# Designing a nanobody against a DUF86 domain-containing protein

The target is a DUF86 domain-containing protein, and the binder is a nanobody.

Target sequence: MQRDRAYMLDIIEAAKLAVSYIENKRKEDFLNDIQCQDAVIRRLEIIGEAARRITDETMTAFPSLPWREMIGIRNIMIHEYNDVDLDIVFKTVQKDLPSLIKSLEEILK

Starting nanobody: DVQLVESGGGLVQAGGSLRLSCAASGFTFSDYPMYWGRQAPGKGREWVSGINSDGDYTAYASSVKGRFTISRDNAKNTLYLQMNNLKPEDTALYYCVKPEFSFELYLLVGEGLDYWGQGTQVTVSS

Modelled complex:
Amino acid sequence: MQRDRAYMLDIIEAAKLAVSYIENKRKEDFLNDIQCQDAVIRRLEIIGEAARRITDETMTAFPSLPWREMIGIRNIMIHEYNDVDLDIVFKTVQKDLPSLIKSLEEILK
Amino acid sequence: DVQLVESGGGLVQAGGSLRLSCAASGFTFSDYPMYWGRQAPGKGREWVSGINSDGDYTAYASSVKGRFTISRDNAKNTLYLQMNNLKPEDTALYYCVKPEFSFELYLLVGEGLDYWGQGTQVTVSS
Repeated sequence: MQRDRAYMLDIIEAAKLAVSYIENKRKEDFLNDIQCQDAVIRRLEIIGEAARRITDETMTAFPSLPWREMIGIRNIMIHEYNDVDLDIVFKTVQKDLPSLIKSLEEILK
Repeated sequence: DVQLVESGGGLVQAGGSLRLSCAASGFTFSDYPMYWGRQAPGKGREWVSGINSDGDYTAYASSVKGRFTISRDNAKNTLYLQMNNLKPEDTALYYCVKPEFSFELYLLVGEGLDYWGQGTQVTVSS
């Protein structure tokens, strides 16, 4: 449980950074900015790695969170990096990560 | 309860077209990304096409890209798949699929808990 809280904090920190990297960008700007793309992808990899280390006990306790999907991010970033759809990456950061941050912060209260 | 009812399947000659529909109920359809899956005889389930909650992003499996078009009408709670230039290898039971969560992330990773309809049969004869 205490170790899982540290991993949840890691997810929150990486998610906040990814959101900050794109908050002033249109999708077209992101698609043309390789440095930003790499930075975002690195943050998503960190989210997936931290989620992979969270125990089944914690995942069962908070079933409303997309644990399997978060774990899947790491596999995509490591194994399928060149095939990743950057449009979906941008949308994930823009829409999903703020909601994920809010949910994790509520758990850690 | 989540209900997904597919329709529009049938028997069609190779090169022909079909339009599948999925009537959704039991959830706020406009909040969720959706996708189509299929299962060919003797094969496992295959992801075909996905669409985000507001319909401005679509994705396709390489085997159908350029031939199939996914769309949605959030006012009618309906998901569509327009299938053109059909081939015998497109023969399958086609399913409308709703992810458990409203996260767009499902479209990126292609896995997670989801709800599948009963399916509609598409048979393409040579």

Every structure here, and every verdict on whether a change helps or hurts binding, is a computer prediction that no experiment has checked.

## Y57->G

What happens when a large aromatic residue in CDR2 gives way to the smallest residue of all? The starting design has no dependable predicted placement on the target, so the contacts of the binder's Y57 are unknown.

Result: the substitution is predicted to be helpful, and G57 joins the incumbent. The variant's model puts G57 lightly against the target's D87 and I88. Perhaps losing the bulky ring lets CDR2 sit closer, though without a reliable earlier pose this is only a guess.

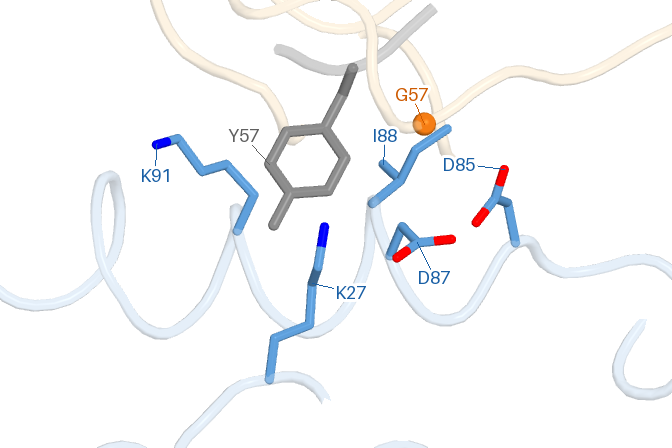
Y57->G, with the old side chain in gray, the new residue in orange and the target's K27, D85, D87, I88 and K91 in blue. These views use one predicted model apiece and draw its polar contacts as dashes; a bond that most other predictions lack is treated as absent in the text.

## D56->H / S102->T

Can CDR2 trade an acid for a histidine while CDR3 takes on one extra methyl group? In the incumbent, the binder's D56 forms a salt bridge with the target's K27, and S102 makes a backbone hydrogen bond to K95.

Result: the pair is expected to enhance affinity, and both substitutions are carried forward. Yet H56 only grazes K27, D85 and D87, T102 simply keeps the backbone bond, and F101 and L108 lose some contacts. The contacts do not explain the gain. One possibility is that removing an acid near the target's D85 and D87 eases repulsion.

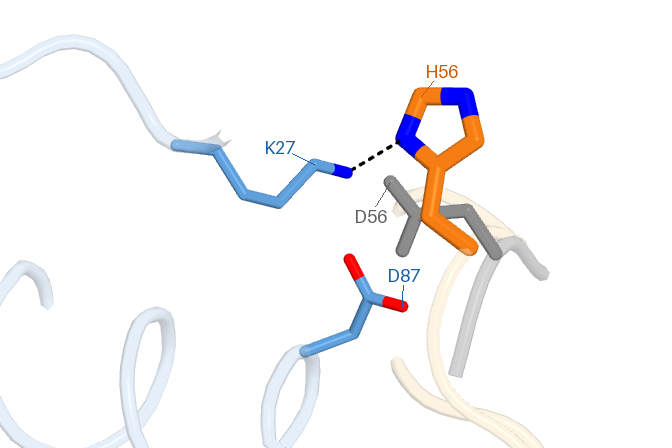
D56->H beside the target's K27 and D87.

## F103->Y / L105->I

Do two subtle changes in CDR3, an added hydroxyl and a reshaped aliphatic chain, matter? The binder's F103 packs on the target's P66 and D96. L105 packs on P66, E69 and T92, and its backbone bonds to D96.

Result: this variant is predicted to be helpful and becomes the incumbent. The side chain of Y103 now hydrogen-bonds to the backbone of S64 while keeping its packing. I105 adds contact with I73, and L108 regains V89. The tyrosine's hydroxyl probably contributes, but the two substitutions were not separated.

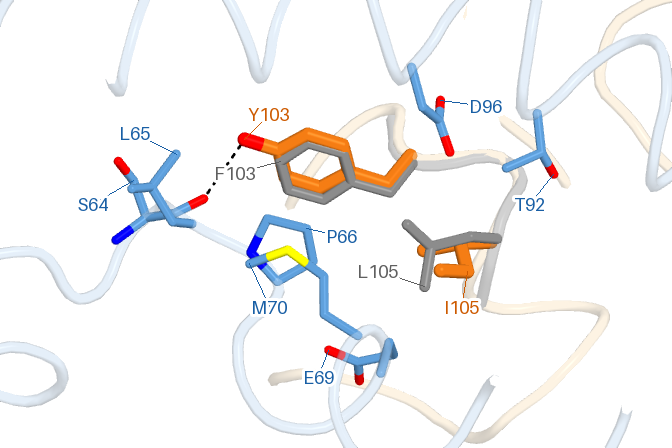
F103->Y and L105->I with the target's S64, L65, P66, E69, M70, T92 and D96.

## V109->L

Is there room for a slightly longer aliphatic side chain near the end of CDR3? The binder's V109 packs on the target's E69, G72 and I73.

Result: the substitution is predicted to be strongly harmful, so V109 stays. L109 swaps its contact with I73 for one with I76, and L108 loses V89. The binder's E111 even gains a salt bridge with R68, which does not rescue the variant. The likely problem is size: the longer side chain seems to disturb a close fit.

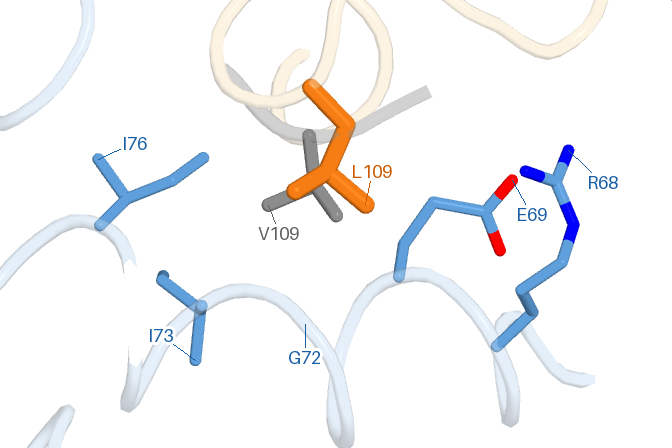
V109->L against the target's R68, E69, G72, I73 and I76.

## T58->K / P99->S / E111->D

What do a new positive charge in CDR2, a lost proline and a shortened acid in CDR3 do together? The binder's T58 makes a backbone hydrogen bond to the target's D85, P99 has no steady contact, and E111 only brushes E69.

Result: the trio is expected to enhance affinity, and all three substitutions enter the incumbent. D111 forms a salt bridge with R68, although it also sits near the like-charged E69. K58 keeps the backbone bond, S99 still touches nothing steadily, and H56 now packs on D87. The new charge pairing may help, but no single substitution can be credited.

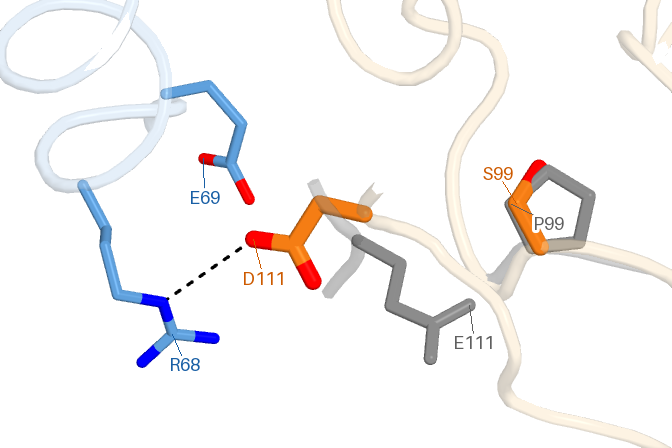
P99->S and E111->D, with the target's R68 and E69.

## L108->G / D111->K

What if CDR3 loses an aliphatic side chain and reverses a charge? The binder's L108 packs on the target's I73, I88, V89 and T92, while D111 pairs with R68.

Result: the variant is predicted to be strongly harmful and is set aside. G108 has no steady contact, and K111 lies against R68, a residue of the same charge. Contacts made by D31, H56 and Y103 disappear too, while the binder's K65 gains a salt bridge with D83. Lost hydrophobic packing and charge repulsion are both plausible causes.

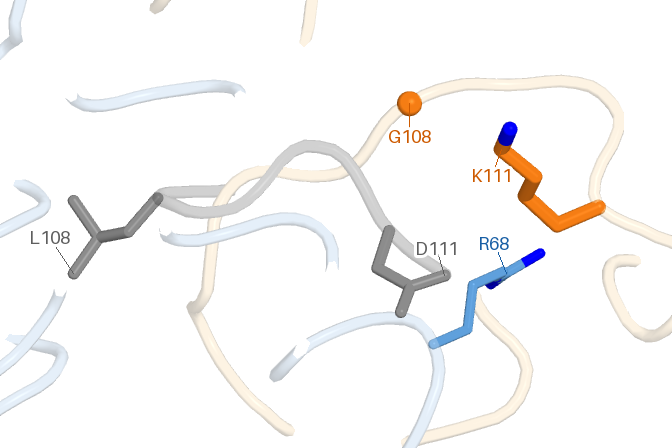
L108->G and D111->K near the target's R68, with the old binder laid onto the new pose.

## Y103->I

Can a branched aliphatic residue stand in for tyrosine? The binder's Y103 bonds through its side chain to the backbone of the target's S64 and packs on P66 and D96.

Result: this substitution is expected to reduce affinity greatly, and Y103 remains. The model no longer settles on a dependable placement, so new contacts cannot be read. Isoleucine lacks both the aromatic ring and the hydroxyl, which probably accounts for the loss.

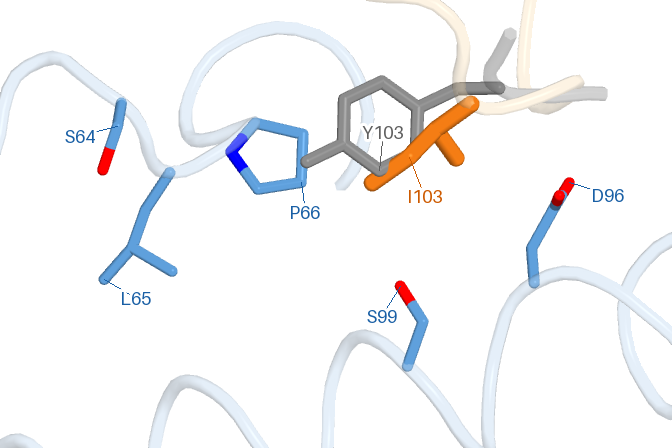
Y103->I, with the target's S64, L65, P66, D96 and S99.

## N52->L / T102->I

Would greasier side chains in CDR2 and CDR3 find more to hold? The binder's N52 lightly touches the target's D87, I88 and K91, and T102 makes its backbone bond to K95.

Result: the pair is predicted to be strongly harmful, and neither substitution is kept. L52 does pack on D87, I88 and K91, and I102 packs on K95 while keeping the backbone bond, but H56 loses D87. More contact is not better here, perhaps because aliphatic groups gain little beside charged residues.

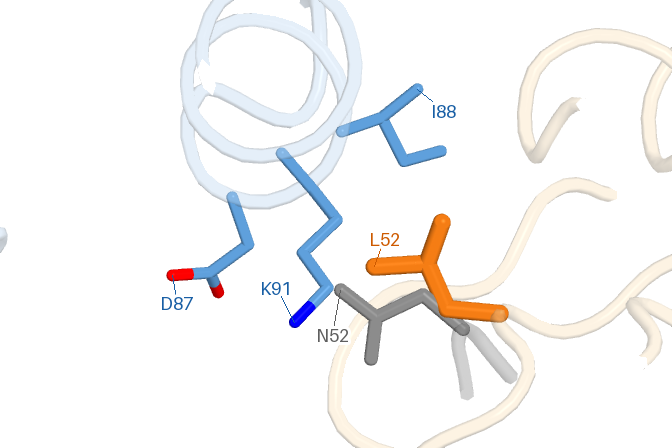
N52->L beside the target's D87, I88 and K91.

## D31->S / V109->G

How much depends on an acid in CDR1 and a valine in CDR3? The binder's D31 makes a backbone hydrogen bond to the target's K95, and V109 packs on E69, G72 and I73.

Result: a large loss of affinity is expected, and the incumbent stands. S31 only skims K95, and G109 has no steady contact. Contacts from H56, Y103 and L108 also vanish, while K65 reaches D83 and I105 reaches M70. The missing valine side chain is a likely contributor, though D31->S may share the blame.

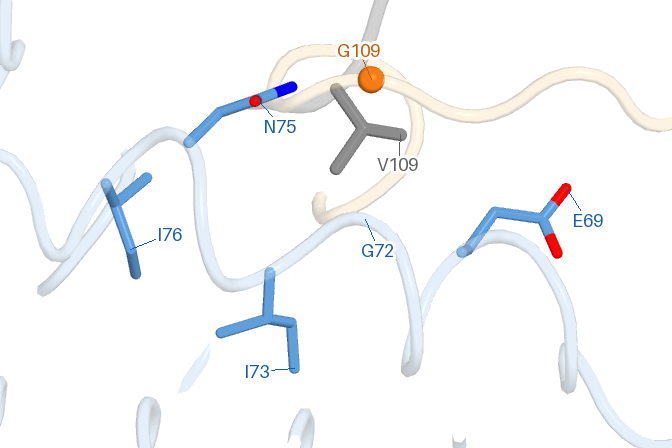
V109->G, with the target's E69, G72, I73, N75 and I76.

## S53->V / K58->T / F101->G

What follows from changing two CDR2 residues and removing an aromatic ring from CDR3? The binder's S53 grazes the target's K91 and K95, K58 makes a backbone bond to D85, and F101 packs on S64.

Result: together these are predicted to be strongly harmful, and none is adopted. The predicted placement is no longer dependable. T58 was present in earlier incumbents, so it seems unlikely to cause so large a drop alone. Losing the F101 ring is a plausible reason, but it was not tested separately.

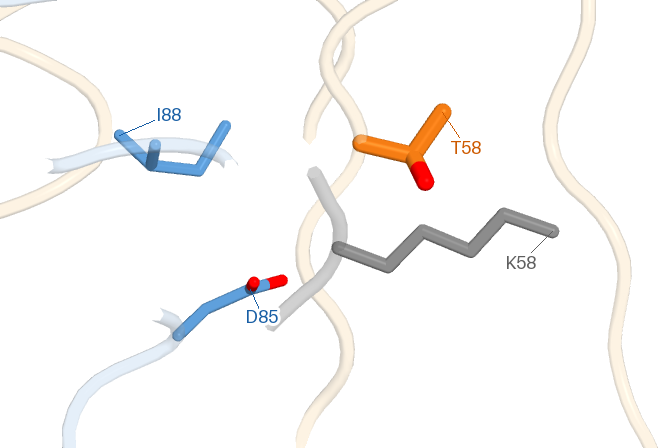
K58->T near the target's D85 and I88.

## L108->D / V109->D / D111->L

Can the acid in this stretch of CDR3 change places with its aliphatic neighbors? The binder's L108 packs on the target's I73, I88, V89 and T92, V109 packs on E69, G72 and I73, and D111 pairs with R68.

Result: the variant is expected to reduce affinity greatly, and the incumbent is unchanged. No reliable pose remains. Acids are poorly suited to hydrophobic surroundings, and leucine cannot pair with R68, so the pattern of polarity is probably wrong.

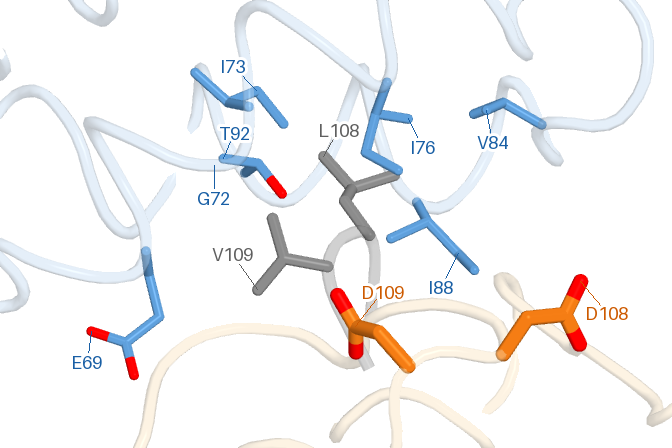
L108->D and V109->D laid onto the earlier pose, with the target's E69, G72, I73, I76, V84, I88 and T92.

## N52->F

What does an aromatic ring do at position 52 on its own? The binder's N52 lightly touches the target's D87, I88 and K91.

Result: the substitution is predicted to be strongly harmful, and N52 stays. F52 packs on I88 and K91, and Y103 packs on the target's S99. In exchange, H56 loses D87, K58 loses its backbone bond to D85, and Y103 loses its bond to S64. The ring's bulk probably shifts the loops around it.

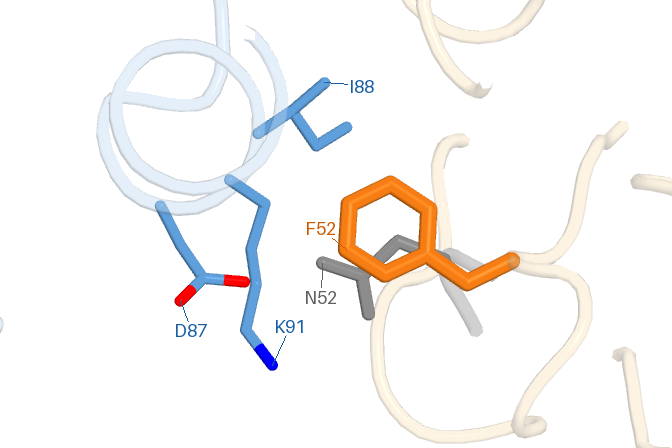
N52->F against the target's D87, I88 and K91.

## L108->W

Could a much larger hydrophobic residue fill the space around position 108? The binder's L108 packs on the target's I73, I88, V89 and T92.

Result: the change is expected to reduce affinity greatly, so L108 is retained. The model finds no trustworthy placement. Tryptophan is hydrophobic too, which points to size as the likely trouble.

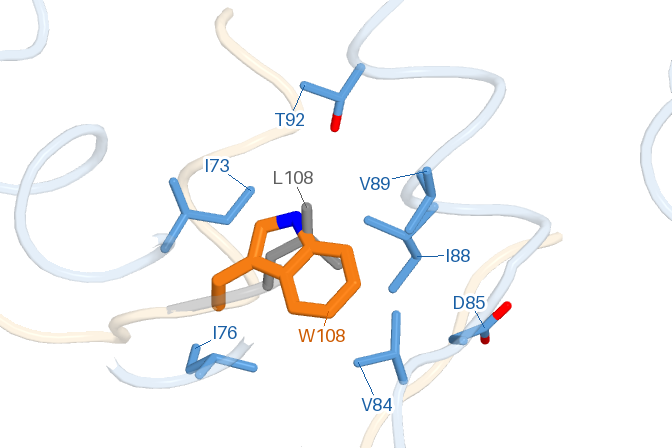
L108->W among the target's I73, I76, V84, D85, I88, V89 and T92.

## G57->N / Y103->H

Do a side chain at position 57 and a smaller aromatic ring at 103 suit the interface? The binder's G57 sits lightly by the target's D85, D87 and I88, while Y103 bonds to the backbone of S64 and packs on P66 and D96.

Result: the pair is predicted to be strongly harmful and goes no further. Its pose is unreliable. Histidine may not reproduce tyrosine's reach, but N57 could matter as well.

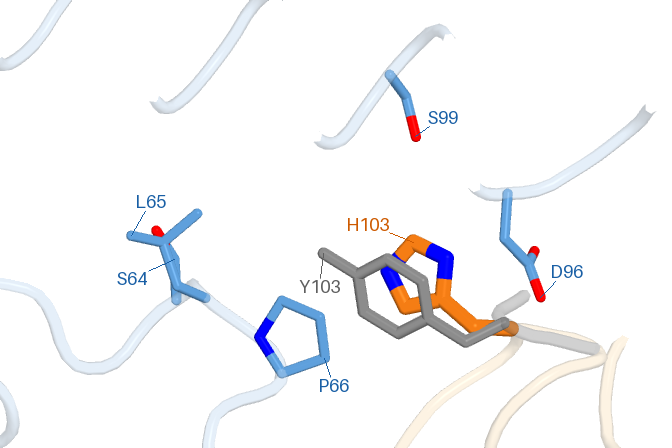
Y103->H, with the target's S64, L65, P66, D96 and S99.

## D54->F / I105->Y

Can aromatic residues replace an acid in CDR2 and an isoleucine in CDR3? The binder's D54 forms a salt bridge with the target's K91. I105 packs on E69, I73 and T92, and its backbone bonds to D96.

Result: a large drop in affinity is expected, and both original residues stay. No dependable pose survives. Phenylalanine cannot form the salt bridge, and tyrosine is far bulkier than isoleucine; either could be responsible.

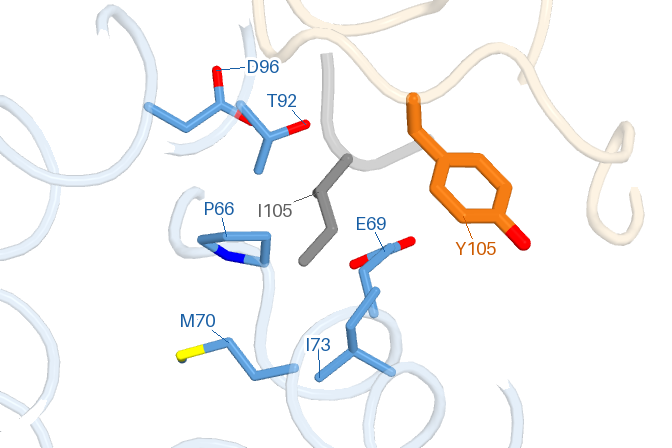
I105->Y laid onto the earlier pose, with the target's P66, E69, M70, I73, T92 and D96.

## D31->E / E104->Y

What if one acid grows longer and another becomes aromatic? The binder's D31 makes a backbone bond to the target's K95. E104 forms a salt bridge with K95, packs on K91, K95 and D96, and makes a backbone bond to D96.

Result: the variant is predicted to be strongly harmful, leaving the incumbent in place. The predicted placement is again undependable. Losing the negative charge at 104 is a reasonable suspect, since tyrosine cannot replace that salt bridge.

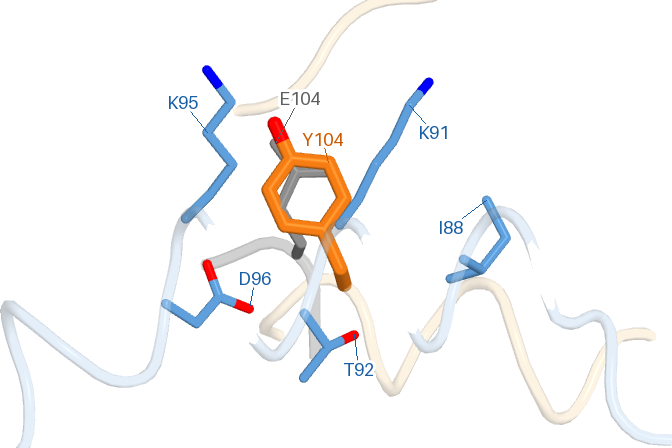
E104->Y beside the target's I88, K91, T92, K95 and D96.

## I105->N

Does position 105 accept a polar side chain? The binder's I105 packs on the target's E69, I73 and T92, with a backbone bond to D96.

Result: the substitution is expected to reduce affinity greatly, and I105 is kept. The model offers no reliable pose. Polar asparagine probably cannot replace isoleucine's hydrophobic packing.

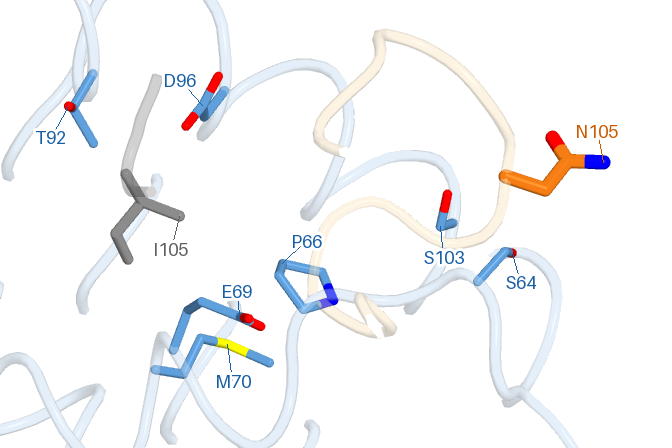
I105->N laid onto the earlier pose, with the target's S64, P66, E69, M70, T92, D96 and S103.

## The overall best design

The best design is the variant that brought in K58, S99 and D111, on top of G57, H56, T102, Y103 and I105. It is predicted to be far better than the starting nanobody, with a confidently modelled interface.

Final nanobody: DVQLVESGGGLVQAGGSLRLSCAASGFTFSDYPMYWGRQAPGKGREWVSGINSDGHGKAYASSVKGRFTISRDNAKNTLYLQMNNLKPEDTALYYCVKSEFTYEIYLLVGDGLDYWGQGTQVTVSS

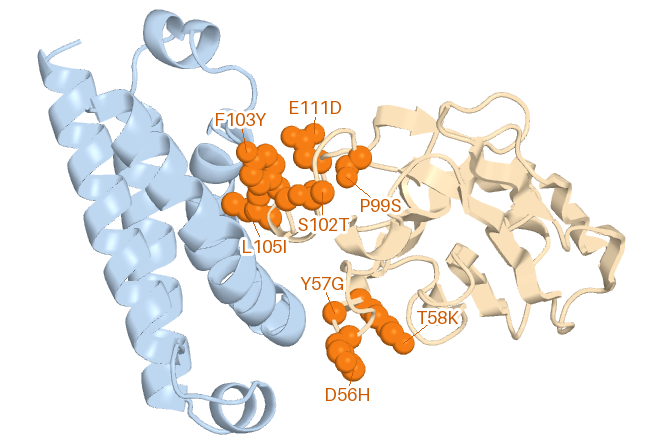
The whole final complex, with the target in pale blue, the binder in pale orange and the side chains that differ from the start as orange spheres.

## What this target wants from a binder

The predictions favor a CDR3 that carries most of the interface. Its center should be aliphatic and closely sized: leucine at 108, where tryptophan alone is harmful, and valine at 109, where leucine alone is harmful. Glycine and aspartate also fail at both positions, though only in combinations. At 105, isoleucine is favored and asparagine is harmful; leucine served in earlier incumbents.

Around that center, polar and charged groups matter. Tyrosine suits 103, where it reaches the target's S64, and isoleucine does not replace it. Acids at 54, 104 and 111 face the target's K91, K95 and R68, but their replacements were tested only alongside other changes, so their separate value is uncertain.

CDR2 appears to prefer restraint. Glycine at 57 helps by itself, and a large aromatic at 52 hurts by itself, even though it touches more of the target. The sensible course is to keep the aliphatic center, match the target's positive charges with acids, and avoid adding bulk or grease merely to gain contact.